The target is small ribosomal subunit protein uS4 from an unclassified Candidatus Peregrinibacteria.

Target sequence: MGRYTGPICRLCRREGVQLCNKHKCASVKRNFPPGMHGKDTHGKKSDYNKQLREKQKARRIFGISEKQMQKYYDKATASKEESGAQLVRQMEYRFDNIVFRSGIATTRRQARQFVAHGLLSLNGKRINVPSVQLKEGDTFEVRAKNKSMPLFVGFDKRKFITPKWLSLDAAQLSGKVIGKAEKEDLEPFIVPEMIIEFYSR

Starting nanobody binder, numbered sequentially rather than by an antibody scheme: EVQLVESGGGLVQPGGSLRLSCAASDYTFGFEDYGWYRQAPGKGREFVAAIVSGGIINYADSVKGRFTISRDNSKNTVYLQMNSLRAEDTAVYYCAALDDGPDVRRYWGQGTQVTVSS

Each effect rests on a model's rating of a predicted interface, so structures and outcomes alike are computed, not measured.

Round 1 swaps three binder residues: p.Gly35Asn, p.Val52Leu and p.Leu98Trp. Gly35 grazes target Phe189, while binder Val52 and Leu98 rest against it, the leucine also reaching target Ile61. If these swaps are made, the target is predicted to find the binder a far looser partner, so the starting design remains the incumbent, the best so far. No reliable pose emerges. Three larger side chains may crowd one target ring, though none can be blamed alone.

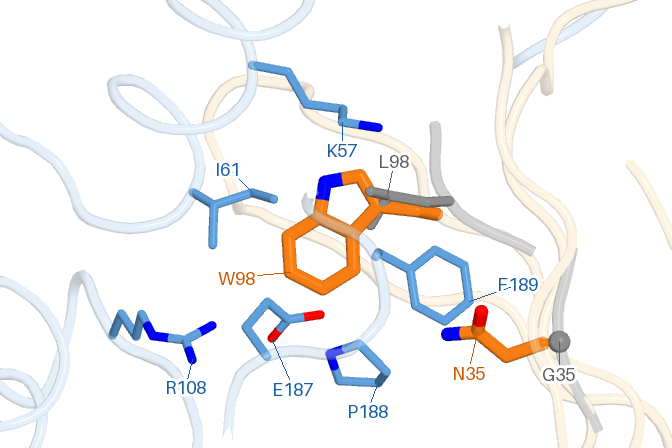
The swaps p.Leu98Trp and p.Gly35Asn are laid onto the earlier pose near target Ile61 and Phe189, with old side chains gray, new ones orange and target residues blue. Here and below, any dashes link polar atoms that lie close in one sampled model; the discussion ignores those that don't recur across predictions.

Round 2 combines p.Gly30Arg, p.Tyr34Met and p.Asp100Tyr. Gly30 has no steady partner, Tyr34 brushes target Phe189, and Asp100 forms a salt bridge with target Arg14. When the trio is modeled, the complex is stabilized, and this variant becomes the incumbent. In a shifted pose, binder Tyr100 lies against target Asn21 and Lys57, with a backbone hydrogen bond to the former. Binder Arg30 and Thr28 pair backbone to backbone with target Asn21 and His23, respectively, while binder Met34 stays marginal. Aromatic packing and backbone pairing together probably outweigh the lost salt bridge.

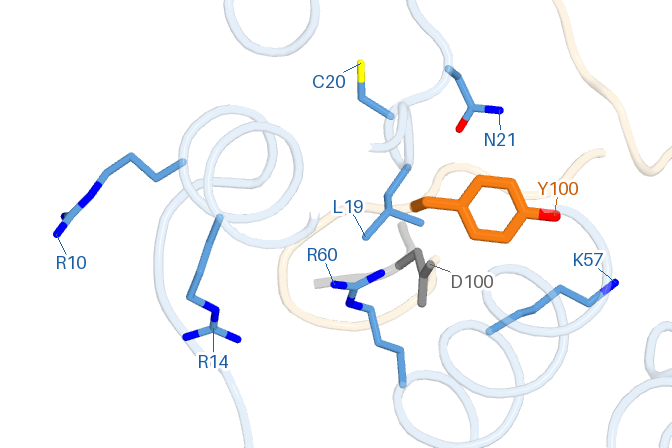
The swap p.Asp100Tyr is shown with target Arg14, Asn21 and Lys57.

Round 3 tries p.Phe29Thr in CDR1, where the phenylalanine only skims target Asn21. Against the incumbent, its predicted binding is judged about equivalent, and the swap is not kept. Thr29 sits more firmly on target Asn21, and binder Gly101 gains a backbone hydrogen bond to target Arg60, but binder Tyr100 loses its bond to Asn21. These changes may cancel, and the ring at 29 appears dispensable.

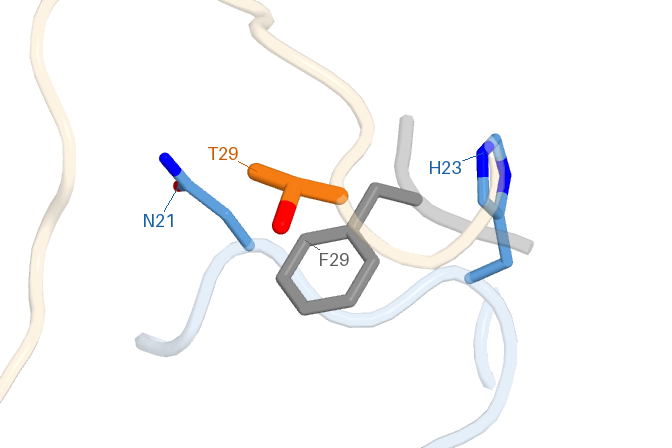
The swap p.Phe29Thr appears beside target Asn21 and His23.

Round 4 pairs p.Phe31Gly with p.Gly35Leu. The old residues lightly touch target Asn21 and Phe189, respectively. The pair greatly weakens predicted affinity, and the incumbent stays. Leu35 meets target Pro188 and Phe189, but the binder moves, Gly31 finds no steady partner, and both CDR1 backbone pairings from round 2 disappear. Bulk at 35 may displace the binder, or glycine at 31 may loosen the loop.

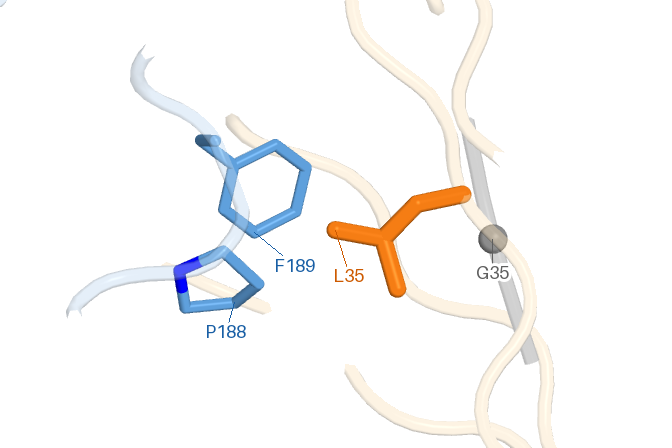
The swap p.Gly35Leu is shown with target Pro188 and Phe189.

Round 5 brings p.Phe31Leu, p.Met34Arg and p.Ala50Leu. Phe31 grazes target Asn21, Met34 grazes target Phe189, and Ala50 sits against that same ring. The model suggests that the set hinders recognition of the target, so it is dropped. The new residues keep those contacts, yet the pose shifts: binder Val52 leaves target Phe189, and binder Ser53 and Asn58 lose hydrogen bonds to target Glu54 and Pro188. Leu50 could be wedging CDR2 away, although its effect is not isolated.

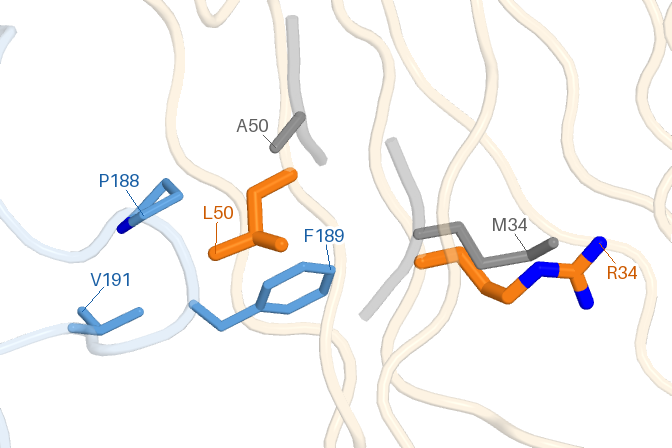
The swaps p.Ala50Leu and p.Met34Arg appear with target Pro188, Phe189 and Val191.

Round 6 alters CDR3 with p.Leu98Tyr, p.Tyr100Asn and p.Gly101Ser. Leu98 contacts target Phe189, Tyr100 engages target Asn21 and Lys57, and Gly101 skims target Ile8 and Arg60. With these swaps built in, the binder is expected to be a looser partner, and the incumbent stands. Tyr98 spreads across target Lys57, Ile61 and Phe189, and Asn100 hydrogen-bonds to target Arg53. However, the shifted binder loses its CDR1 backbone pairings and the salt bridge from its Asp103 to target Arg109, which plausibly costs more than the new contacts return.

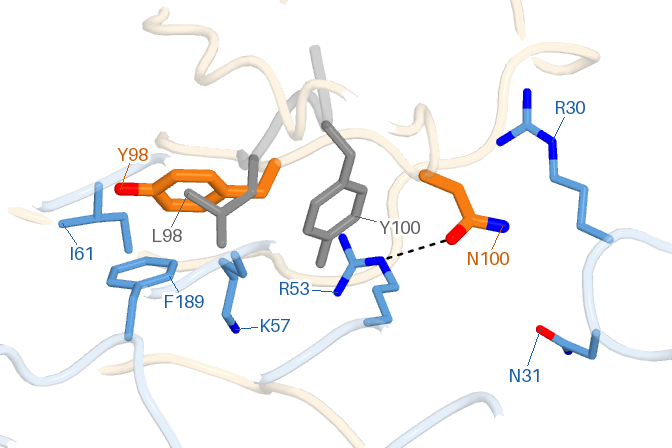
The swaps p.Tyr100Asn and p.Leu98Tyr appear with target Arg53, Lys57 and Phe189, the old binder laid onto the new pose.

Round 7 joins p.Phe29Gly and p.Asn58Lys. Phe29 brushes target Asn21, and Asn58 in CDR2 hydrogen-bonds to the backbone of target Pro188. The modeled complex is stabilized, and both swaps enter the incumbent. Lys58 bonds to the backbones of target Pro188 and Ile190 and lies along the proline, while Gly29 makes only glancing contacts. Binder Tyr27 gains a bond to target Asn21 as binder Thr28 and Tyr100 each lose one. Lysine's reach and hydrogen-bond-donating tip seem suited to these backbone carbonyls, though the glycine may contribute.

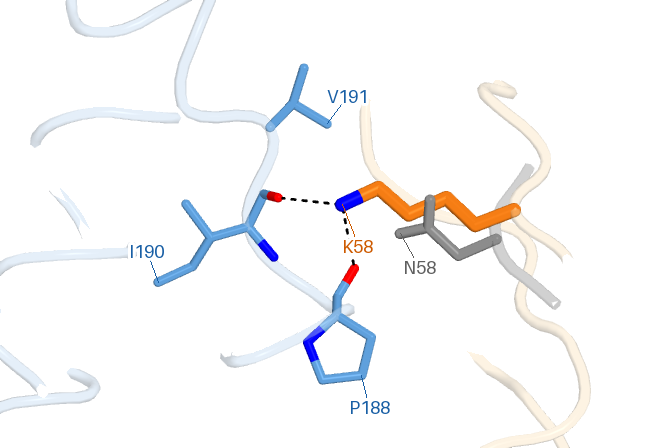
The swap p.Asn58Lys is shown with target Pro188, Ile190 and Val191.

Round 8 tests p.Met34Ala and p.Lys58Ser. Met34 only grazes target Phe189, whereas Lys58 holds the target backbone at Pro188 and Ile190. The variant's computed binding is judged worse than the incumbent's, and it is set aside. Ala34 remains marginal, Ser58 scarcely reaches target Pro188, and binder Ser53 loses its bond to target Glu54. Serine is probably too short to replace lysine, although the alanine could also matter.

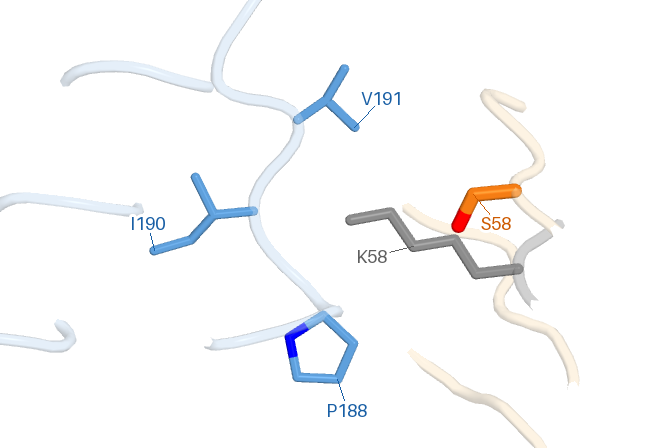
The swap p.Lys58Ser appears beside target Pro188, Ile190 and Val191.

Round 9 couples p.Ser53Arg with p.Leu98Tyr. Binder Ser53 hydrogen-bonds to target Glu54 and Lys57, and Leu98 rests on target Phe189. Predicted affinity falls sharply, leaving the incumbent in place. Tyr98 retains the ring contact, but the new arginine loses both bonds and presses against the target's own Arg53. The pose shifts, and CDR1 loses its bonds to target Asn21. Repulsion between the arginines is a likely contributor.

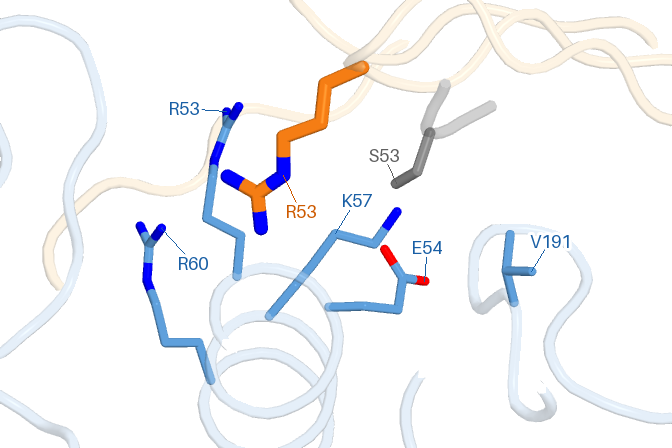
The swap p.Ser53Arg is shown with target Arg53, Glu54 and Lys57.

Round 10 introduces p.Val52Tyr and p.Gly101Lys. Val52 leans on target Phe189, and Gly101 makes a backbone hydrogen bond to target Arg60. The model suggests that the pair severely hinders recognition, and neither is kept. With no trustworthy pose, contacts cannot explain the result. Tyrosine may be too large for its slot, or lysine unwelcome beside a target arginine.

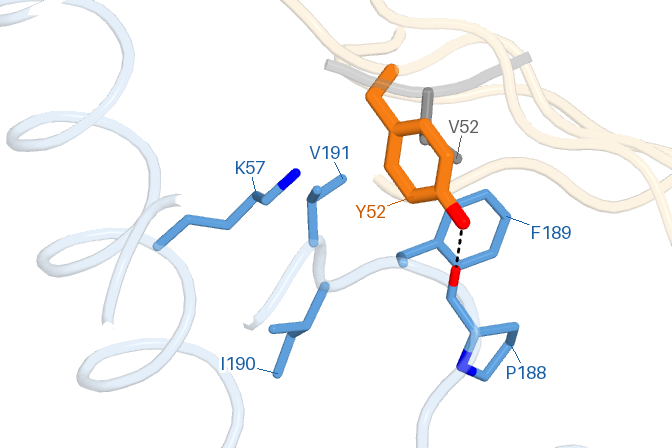
The swap p.Val52Tyr appears with target Lys57, Phe189 and Val191.

Round 11 places three phenylalanines in CDR1: p.Tyr27Phe, p.Arg30Phe and p.Asp33Phe. Tyr27 and the Arg30 backbone bond to target Asn21, while Asp33 forms a salt bridge with target Lys57 and touches target Phe189. If all three are installed, the target is predicted to find the binder a much looser partner, so the incumbent holds. Again no pose is dependable. Phenylalanine supplies neither the hydroxyl nor the negative charge, which may account for the loss.

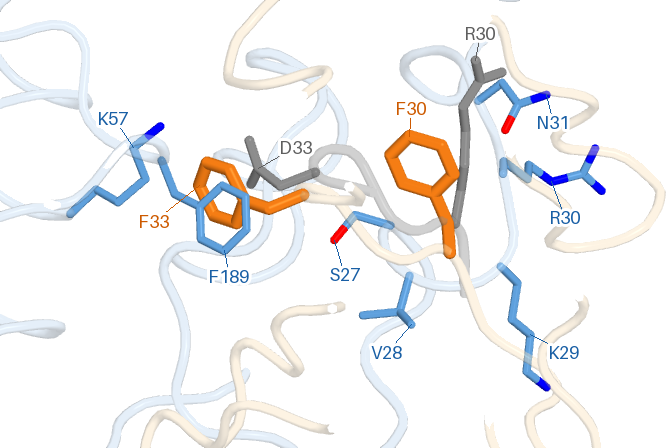
The swaps p.Arg30Phe and p.Asp33Phe appear with target residues including Lys57 and Phe189.

Round 12 makes the single swap p.Lys58Tyr, replacing the side chain bonded to the backbones of target Pro188 and Ile190. When it is modeled, the complex is strongly destabilized, and the lysine stays. Tyr58 instead meets target Lys50 and Met194 in a shifted pose that also lacks CDR1's bonds to target Asn21. A rigid ring apparently cannot reproduce the lysine's hold, which may help position the whole binder.

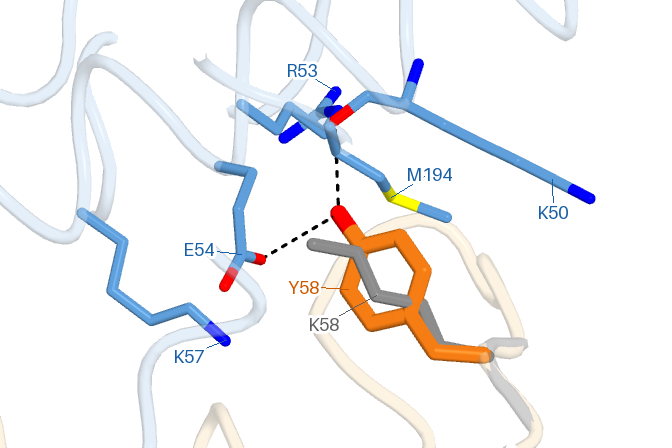
The swap p.Lys58Tyr appears with target Lys50 and Met194, the old binder laid onto the new pose.

Round 13 combines p.Asp33Gln and p.Ser53Met. Asp33 pairs with the charge of target Lys57, and Ser53 hydrogen-bonds to that lysine and target Glu54. Predicted binding is judged far worse than the incumbent's, and both swaps are discarded. Gln33 keeps only the contact with target Phe189, and binder Met53 lies against target Arg53 and Lys57 in an altered pose. Packing seems a poor substitute for polar bonds on this charged helix.

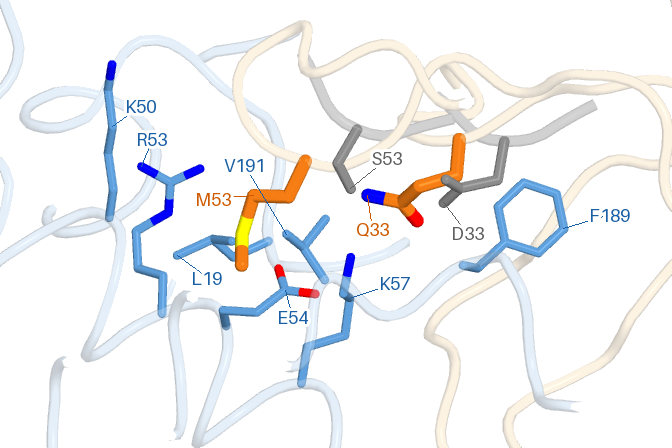
The swaps p.Ser53Met and p.Asp33Gln are shown with target Arg53, Glu54, Lys57 and Phe189.

Round 14 tries p.Arg106Tyr in CDR3. The arginine forms a salt bridge with target Glu187 and sits near target Arg108, a like charge. The swap improves predicted affinity and joins the incumbent. Tyr106 nestles against target Phe100, Glu187 and Phe189 and hydrogen-bonds to target Arg108 and Glu187. As the pose adjusts, binder Leu98 regains target Ile61, while binder Tyr27 loses its bond to target Asn21. Tyrosine likely suits this mixed patch because it removes repulsion, adds aromatic packing and can bond with both charged neighbors.

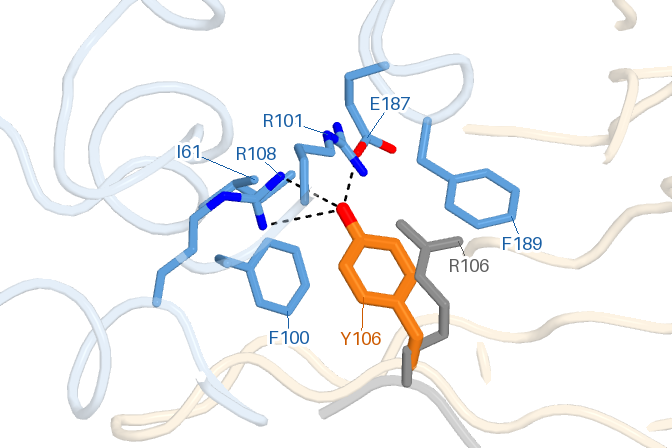
The swap p.Arg106Tyr appears with target Phe100, Arg108, Glu187 and Phe189.

Round 15 applies p.Asp99Gln, p.Asp103Arg and p.Tyr106Leu. Asp99 skims target Asn21, Asp103 forms a salt bridge with target Arg109, and Tyr106 occupies the patch just described. The model suggests that the set greatly hinders recognition, so the incumbent is retained. The binder shifts, Gln99 and Arg103 have no steady partners, and Leu106 merely brushes target Phe189. The charge reversal and the loss of tyrosine's ring and hydroxyl are both plausible causes.

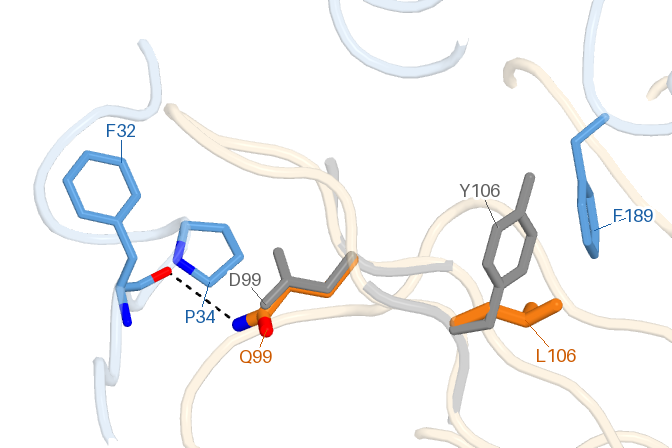
The swaps p.Tyr106Leu and p.Asp99Gln appear with target Phe32, Pro34 and Phe189, the old binder laid onto the new pose.

Round 16 groups p.Asp33Thr, p.Ile56Met and p.Val104Leu. Asp33 engages target Lys57 and Phe189, Ile56 contacts target Val191, and Val104 contacts target Ile61. With these swaps, the binder is expected to be a far looser partner, and the incumbent is unchanged. All three positions keep their packing, and Leu104 adds target Arg60, but the salt bridge to target Lys57 is gone. That loss is the likeliest cause, consistent with rounds 11 and 13, although Asp33 is never swapped alone.

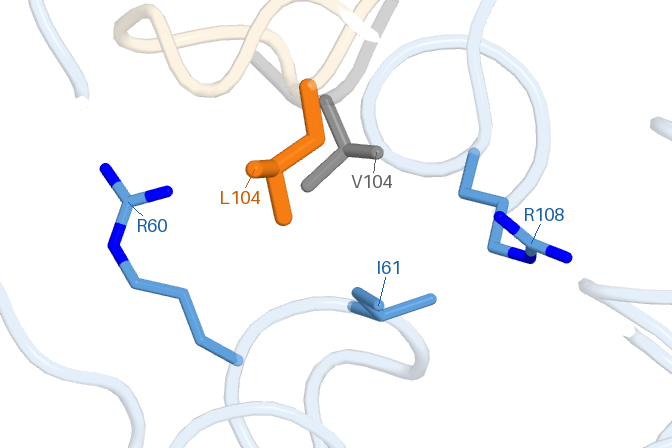
The swap p.Val104Leu is shown with target Arg60, Ile61 and Arg108.

The best design overall is the round 14 variant, predicted to bind far better than the start and modeled with a confident interface. It carries p.Phe29Gly, p.Gly30Arg, p.Tyr34Met, p.Asn58Lys, p.Asp100Tyr and p.Arg106Tyr.

Final sequence: EVQLVESGGGLVQPGGSLRLSCAASDYTGRFEDMGWYRQAPGKGREFVAAIVSGGIIKYADSVKGRFTISRDNSKNTVYLQMNSLRAEDTAVYYCAALDYGPDVRYYWGQGTQVTVSS

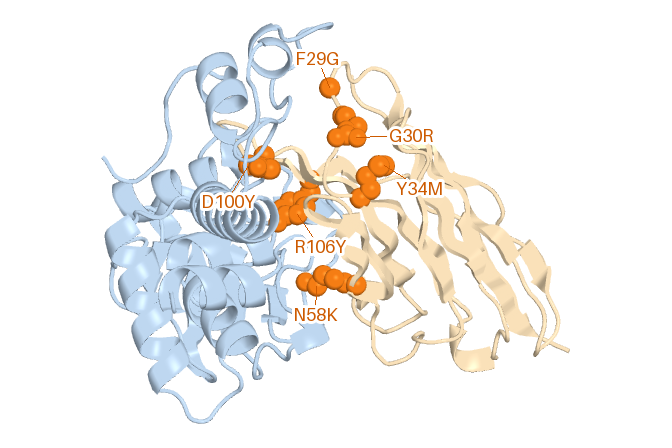
The whole final complex shows the target in pale blue and the binder in pale orange, with side chains that differ from the start as orange spheres.

The predictions favor a binder that surrounds target Phe189 with modest nonpolar side chains: Ala50, Val52, Ala96 and Leu98. Around them, binder Phe47, Ile56 and Val104 cover target Pro188, Val191 and Ile61, respectively. Tyrosine is favored at binder position 106, where ring and hydroxyl both find partners. It also appears to suit position 100, against target Leu19, Lys57 and Arg60, though that swap is never tested alone.

The favored polar contacts are a long, flexible donor at binder 58 for the target backbone at Pro188 and Ile190, a small hydroxyl at binder 53 for target Glu54 and Lys57, and acids at binder 33 and 103 for target Lys57 and Arg109. The predictions argue directly against tyrosine at 58. On the less certain evidence of combined swaps, they also discourage removing either acid, placing a long or positive side chain at binder 53, and adding bulk at binder 35, 50, 52 or 98.